# A minibinder against Campylobacter acyl-CoA thioesterase

Target sequence: MVTFYFSADKFCERARSEIFFNKKVDIFDASKGHFLLAKANCNFLKPAKLGDMIEIKTKILEVKNASVEILQEIYKDEILLFKMELTLAFIKNEKPARMDMQLKKLFEELF

Starting binder sequence: GEQTVYFRVVDESDERFERIARRALSEIRRAGRNSSFDIYIEAESANAASRAAERVLDVLVTNPVPGHKVRLEPRLQ

Co-folded model of the target and the binder:
């Protein structure tokens, strides 16, 4: 599980960037492939207000051959505001592709 | 309530993506509370569909719609 803190007015853009391409993923070269959002299941429980400090928790649910399933939760203090299950497809040459063992292990180690 | 909404990405501009996202927000706000939505976003490329879906998600999270469930699925047309 990886946790980040953000101002609520910027959290969506930052949260997704921190998941996929934070500074720990130097070996994850864009020429080796990339991820696209394939599906999202969202529960909007409570709003965040402009200026709130929020906590974003990210957990890997499953690593498949050509996709990753991720849970993201957004809290203010200890109150759950938003919950999302994402499916990200791994893409090479504009087509779904299998991740190699190194990439799969990277997801398992980061989360 | 369950509802299904379809969007088609006719160009890959930031303005188009914002327009789709604001339309989705409007549809959800029109519905009664505790509604579920299936939102399909069709595009000529997977990247365009995914970017539009991400814009929808960003707008919905920053413009509160508590009590709703949203399933969001970008698709190739």
């Amino acid at each position: 599980m990886v946790t980040f803190y953000f101002s609520a007015d910027k959290f969506c853009e930052r949260a997704r960037s921190e998941i996929f391409f934070n500074k720990k993923v130097d070996i994850f070269d864009a020429s080796k492939g990339h991820f696209l959002l394939a599906k999202a299941n969202c529960n909007f429980l409570k709003p965040a207000k402009l200026g709130d400090m929020i906590e974003i928790k990210t957990k890997i649910l499953e690593v498949k051959n050509a996709s990753v399933e991720i849970l993201q939760e957004i809290y203010k203090d200890e109150i759950l505001l938003f919950k999302m299950e994402l499916t990200l497809a791994f893409i090479k040459n504009e087509k779904p592709a299998r991740m190699d063992m190194q990439l799969k292990k990277l997801f398992e180690e980061l989360f | 309530g369950e509802q299904t909404v379809y969007f088609r990405v006719v160009d890959e501009s930031d303005e188009r993506f914002e327009r789709i996202a604001r339309r989705a927000l409007s549809e959800i706000r029109r519905a009664g509370r505790n509604s579920s939505f299936d939102i399909y976003i069709e595009a000529e490329s997977a990247n365009a569909a995914s970017r539009a879906a991400e814009r929808v998600l960003d707008v919905l999270v920053t413009n509160p719609v508590p009590g709703h469930k949203v399933r969001l699925e970008p698709r190739l047309q």

All structures and outcomes described here are computed predictions, not experimental measurements.

## The second helix and the edge strand

The first mutant of the binder carries A46->P, S50->A, V65->I and P74->V, and the modelled interface deteriorates. Valine 74 supplies the backbone NH that proline lacks and hydrogen-bonds to target A38. Alanine 50, however, has no hydroxyl and loses the bond to the backbone of target L37. That loss, or proline in the helix, may outweigh the gain.

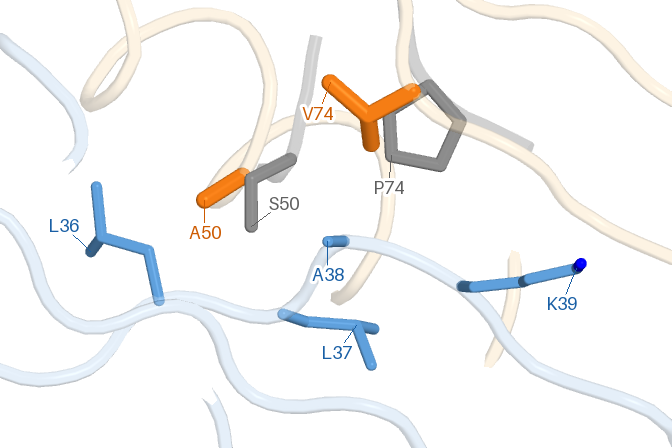
P74->V and S50->A beside target L36, L37 and A38, with old side chains gray, new ones orange and target residues blue. The close-ups each come from a single predicted structure, whose polar contacts are dashed; the text goes by what most predictions agree on, which may be fewer bonds.

Again from the starting sequence, A53->L, P66->Y and R71->T are predicted to destabilize the complex greatly. Leucine 53 packs against target L37, which alanine only grazed, and tyrosine 66 spreads the loop's contact across target F44 to P47. Threonine 71 stays peripheral. These contacts do not explain the decline.

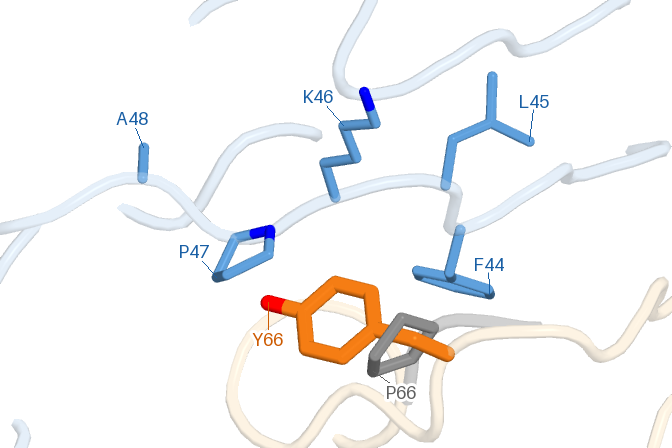
P66->Y beside target F44, L45, K46 and P47.

The mutant S50->F, E54->Q, D58->E, L60->W is predicted to bind far worse, and cannot be placed reliably on the target. It removes the serine hydroxyl that bonds to target L37 and the charge at position 54 that pairs with target R16. The new aromatic rings may also crowd the helix face.

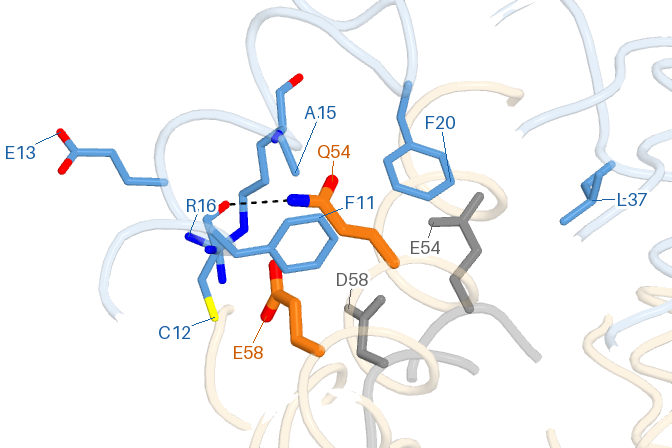
D58->E and E54->Q near target C12, R16 and L37.

With V61->A, R71->S and L72->F, the modelled interface deteriorates sharply. Alanine 61 gives up valine's packing against target F11 and F82, and binder V65 leaves target F44. New contacts from serine 71 to target N41 and phenylalanine 72 to target A40 and C42 apparently do not compensate.

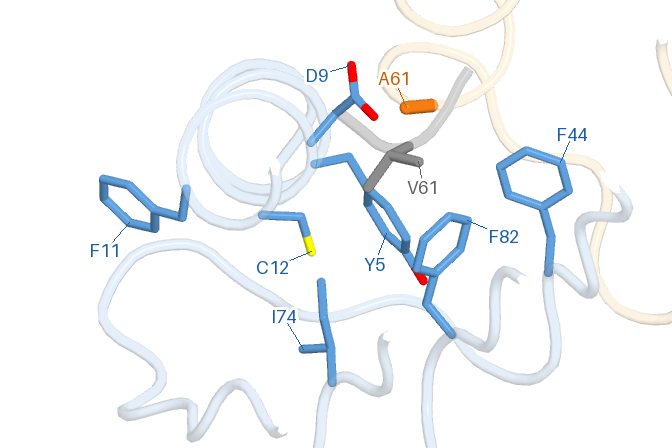
V61->A among target F11, F44 and F82.

Together, E54->R, L60->K, P66->L and L72->F are predicted to be strongly deleterious. No dependable binding geometry emerges, so the cause is uncertain. One possibility is that lysine 60 brings a charge to where leucine lay against the nonpolar ring of target F44.

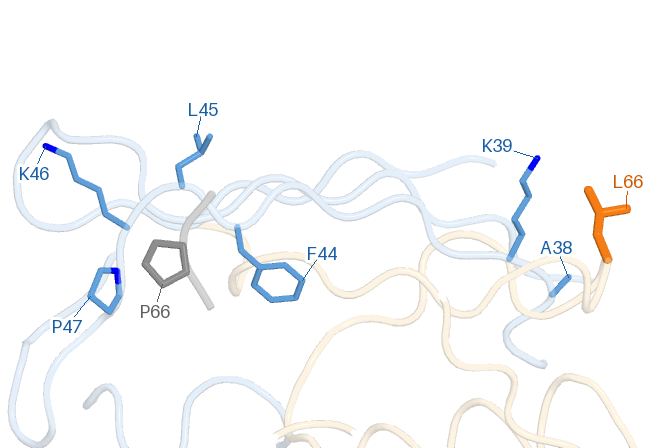
P66->L, overlaid on the parent's pose, near target K46 and P47.

The combination E54->F, L60->I, V61->F, H68->V is predicted to be neutral. Phenylalanine 61 reaches a wider hydrophobic patch, including target F11, F44, I74 and F82, while phenylalanine 54 trades the salt bridge with target R16 for packing. Gains and losses may cancel. Valine 68 keeps the backbone bond to target F44, and the parent sequence stays unchanged.

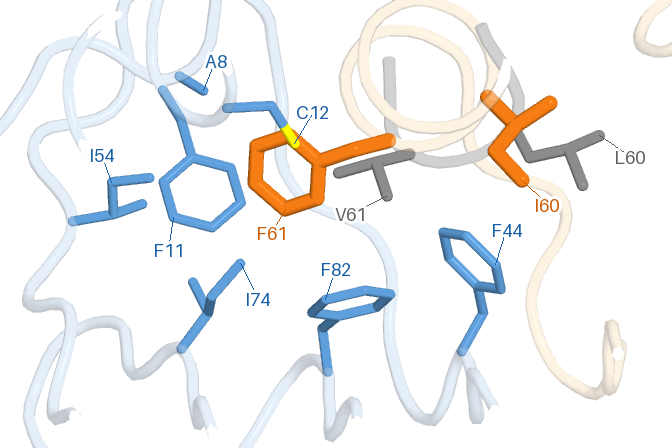
V61->F and L60->I among target F11, F44, I74 and F82.

With A46->L, V61->R, P66->Y and P74->A, the modelled interface improves, and this mutant becomes the parent sequence. Leucine 46 reaches target P96. Alanine 74 frees a backbone NH and bonds to target A38, extending the strand pairing, while neighbouring binder E73 settles against target K39. Arginine 61 retains contact with target F82, plausibly through its aliphatic stem, and tyrosine 66 takes over proline's contacts with target K46 and P47. No edit can be credited alone.

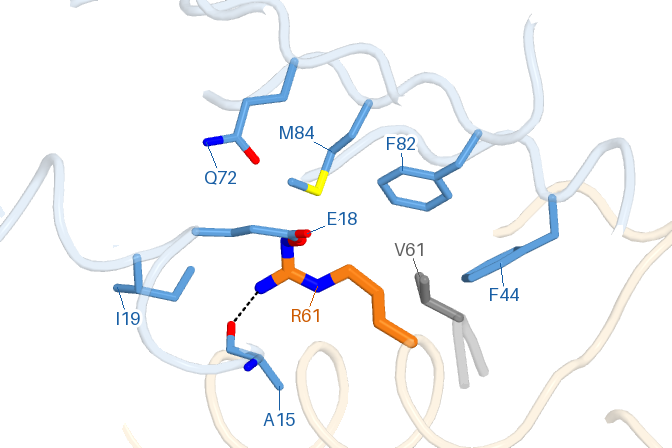
V61->R near target A15, Q72 and F82.

## The strand pairing and the hydrophobic patch

On the new parent sequence, S50->D, E73->D and A74->Q are predicted to destabilize the complex severely, leaving the binder's position unresolved. Aspartate ordinarily cannot donate a hydrogen bond as serine can, and its charge may be poorly accommodated beside target L36 and L37.

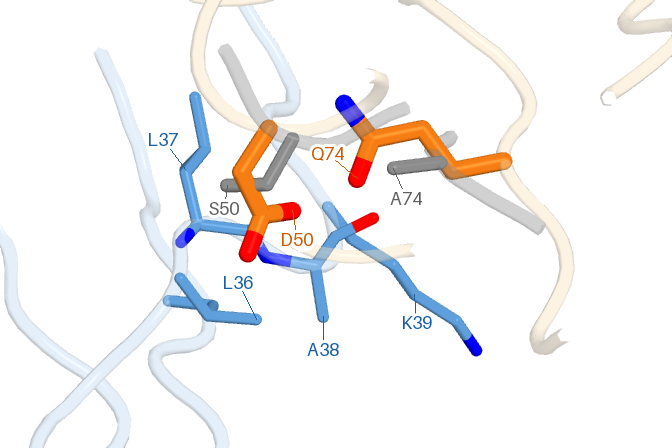
S50->D and A74->Q, overlaid on the parent's pose, beside target L36 to K39.

The mutant D58->Y, T62->D, L72->Y is predicted to bind much worse. Its contacts cannot be assigned with confidence, but it removes the carboxylate that pairs with target R16 and puts a bulky ring on the strand opposite target A40. Threonine 62 had no stable contact to lose.

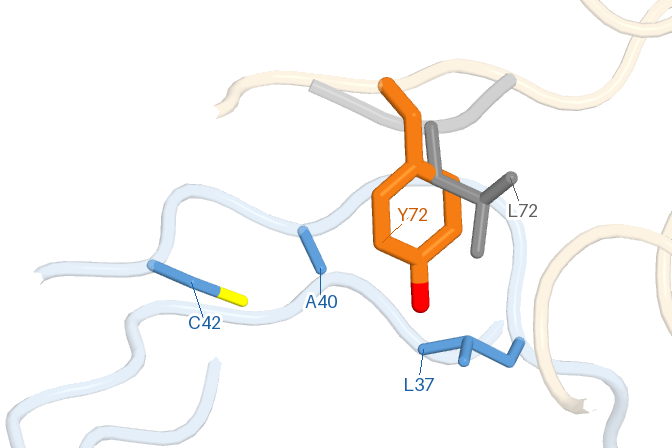
L72->Y near target L37, A40 and C42.

Introducing L60->W, R61->V and A74->Y is predicted to be highly deleterious, and yields no trustworthy arrangement of the chains. Valine 61 was accommodated in the starting design, so suspicion falls more on the large rings, placed where the parent meets target F44 and A38.

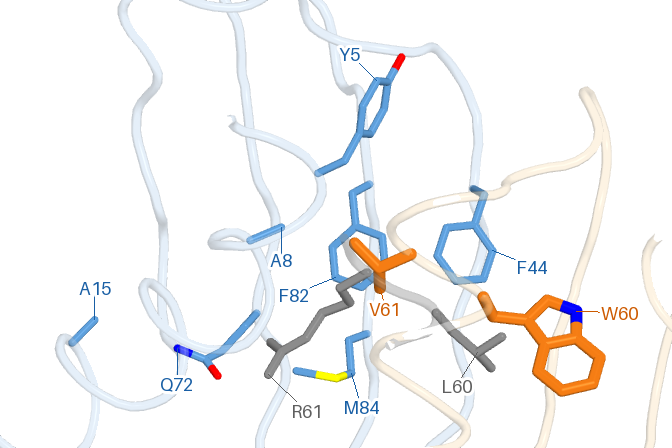
R61->V and L60->W near target A15, F44 and F82.

When R61->V comes with K69->S, L72->I and A74->F, the modelled interface deteriorates markedly. The backbone bonds to target A38 and A40 survive, and phenylalanine 74 adds packing. The shorter side chains at 61 and 69, however, only skim target F82 and N43. Strand pairing alone seems insufficient.

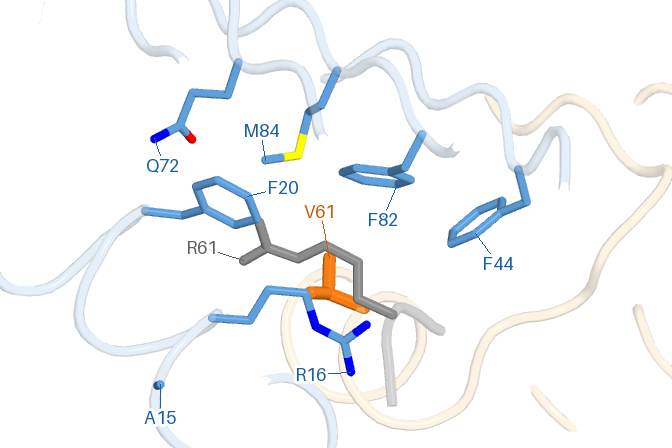
R61->V near target F44, Q72 and F82.

The edits R61->K, Y66->P and K69->T leave predicted binding about the same and are not kept. Lysine 61 forms a salt bridge with target D9, and threonine 69 hydrogen-bonds to target N43. Possibly offsetting this, proline 66 loosens the loop's hold on target K46 and P47, and binder D58 approaches the like charge of target D9.

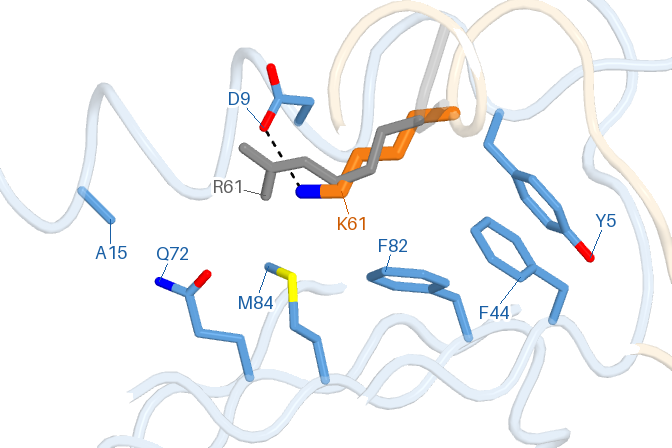
R61->K near target D9, F82 and M84.

A mutant bearing L57->Y, R61->G and H68->V is predicted to be neutral, so the parent sequence stands. Tyrosine 57 keeps leucine's contact with target M84 and adds target D9 and C42, perhaps making up for the side chain lost at 61. Target F44 exchanges its packing with binder V65 and V70 for binder P64.

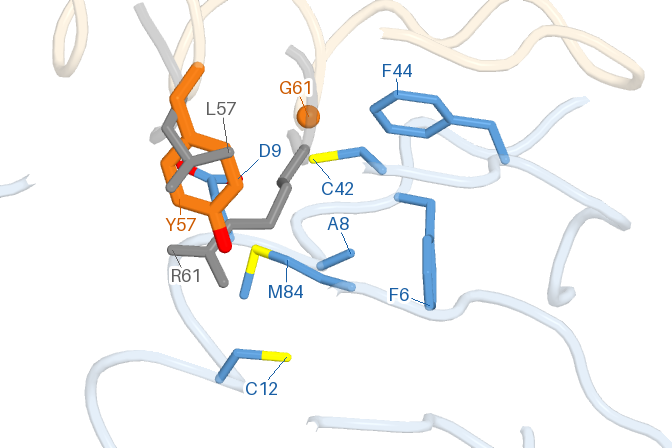
R61->G and L57->Y near target D9, C42 and M84.

With L46->A, K69->R and L72->V, the binder is predicted to bind worse. Alanine 46 no longer reaches target P96, and arginine 69 only brushes target N43. Valine 72 preserves the backbone bond to target A40, but binder L57 and R61 lose target M84 and F82, suggesting a less well seated helix.

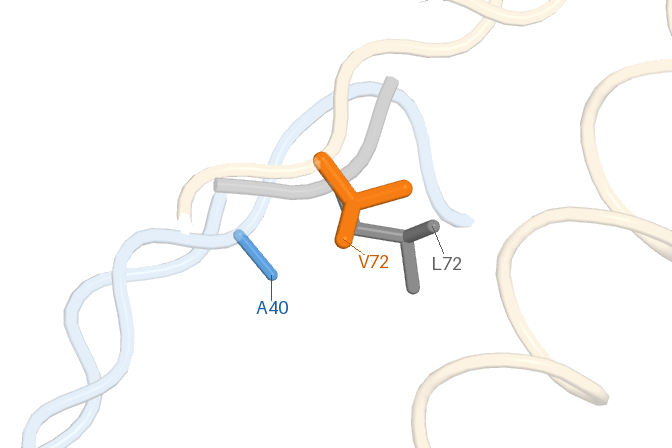
L72->V opposite target A40.

## The polar rim and the helix face

The edits E54->R, H68->S and K69->T are predicted to stabilize the complex, and all are carried forward. Threonine 69 replaces lysine's packing against target N43 with a hydrogen bond, a good match of hydroxyl to amide. Serine 68 keeps the backbone bond to target F44, whose packing partner in the binder loop changes from V65 to P64, and binder Y66 gains target L45. Arginine 54 makes only glancing contacts. Since the threonine bond also appeared in a neutral mutant, the benefit may depend on the combination.

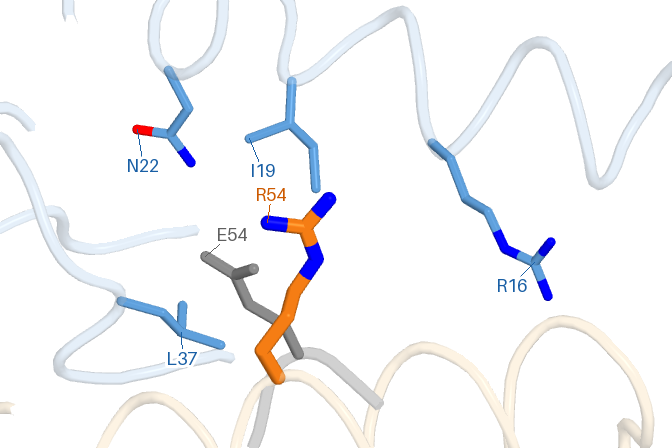
E54->R near target R16, N22 and L37.

From this parent sequence, S50->K, L60->V, S68->E and E73->R are predicted to be very deleterious, with no well-defined complex. Lysine 50 replaces the small hydroxyl group bonded to target L37 with a long charged chain, and arginine 73 may be repelled by target K39.

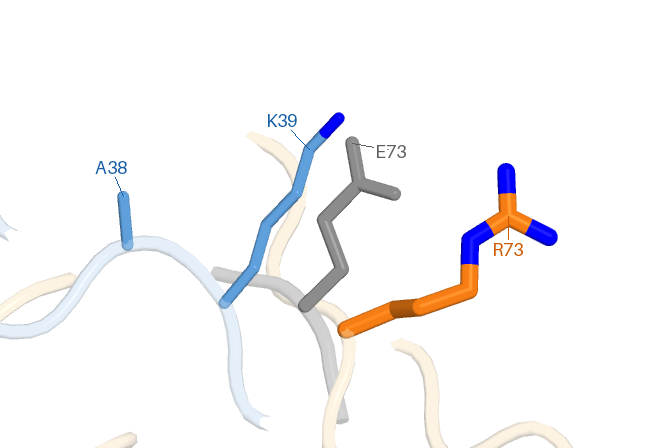
E73->R, overlaid on the parent's pose, beside target A38 and K39.

Combining A53->I, D58->K and R61->A is predicted to be neutral, and the mutant is set aside. Isoleucine 53 packs against target L37. Alanine 61 loses arginine's hydrogen bonds to target A15 and Q72, but the binder shifts, and the backbone at 61 bonds to target F6. The altered seating may compensate.

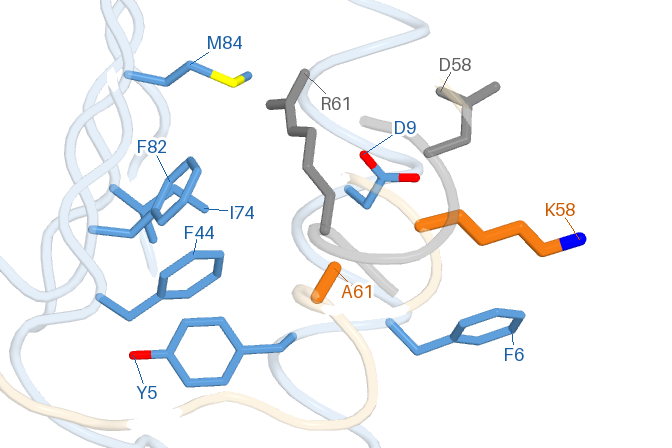
R61->A and D58->K near target Y5, F6 and D9.

After R54->Y, R61->Y, T62->F and G67->E, the modelled interface deteriorates. Each ring finds nonpolar partners on the target: F20 and L37 for position 54, F11, I74 and F82 for 61, and C12 for 62. That packing may not repay the lost hydrogen bonds of arginine 61 or the lost flexibility of glycine 67, although the backbone bond to target F44 persists.

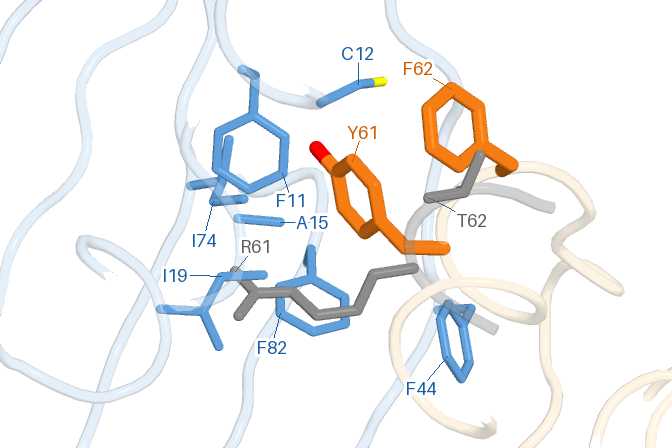
R61->Y and T62->F among target F11, C12, I74 and F82.

The mutant L57->V, R61->Y, V70->Q is predicted to bind far worse. Valine 57 scarcely reaches target M84, and tyrosine 61 bonds to the backbone of target A8 in place of arginine's bonds to target A15 and Q72. Glutamine 70 maintains the strand pairing but sets a polar amide by target F44, which may be costly to bury.

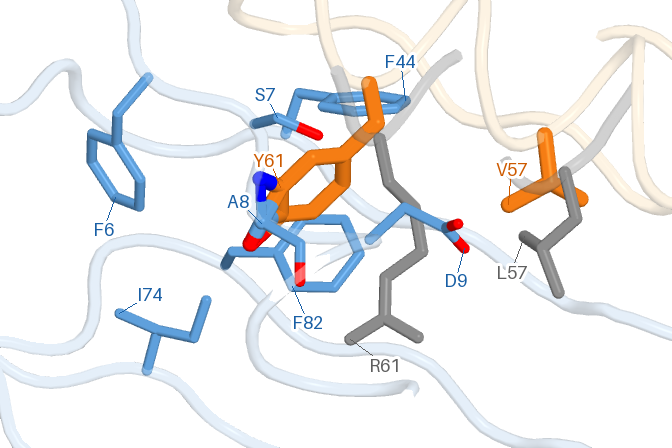
R61->Y and L57->V near target A8, D9, F44 and F82.

## The assembled interface

The best design carries A46->L, E54->R, V61->R, P66->Y, H68->S, K69->T and P74->A. Its interface is modelled with confidence, and it is predicted to bind far better than the start.

Final binder sequence: GEQTVYFRVVDESDERFERIARRALSEIRRAGRNSSFDIYIEAESLNAASRAARRVLDVLRTNPVYGSTVRLEARLQ

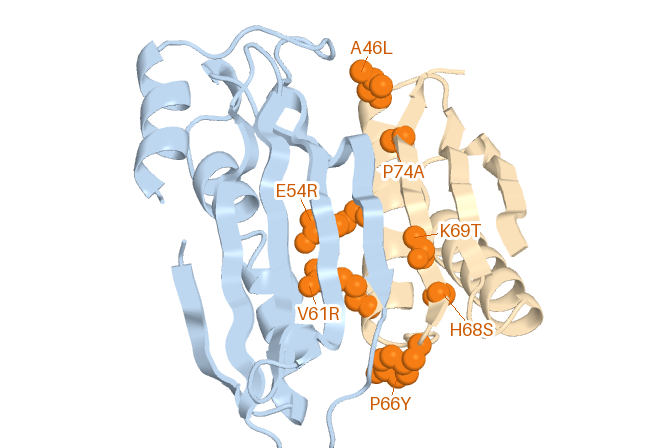
The final complex, with the target pale blue, the binder pale orange and side chains that differ from the start as orange spheres.

The predictions favor a binder strand whose backbone, at positions 67, 68, 70, 72 and 74, pairs with target F44, C42, A40 and A38. Its preferred side chains are a small hydroxyl at 69 for target N43, valine at 70, leucine at 72 and alanine at 74. In the adjoining loop, proline 64 and tyrosine 66 cover target F44 to P47.

On the helix, they favor leucines at 46 and 57 for target P96 and M84, and serine at 50 for the backbone of target L37. Arginine at 61 combines packing against target F82 with hydrogen bonds, although neutral mutants show that it is replaceable in some combinations.

The edits to avoid are replacements of binder S50 or L72, tryptophan at 60 and large side chains at 74. Every mutant containing one is predicted to bind worse, though each also carries other edits, so individual blame remains an inference.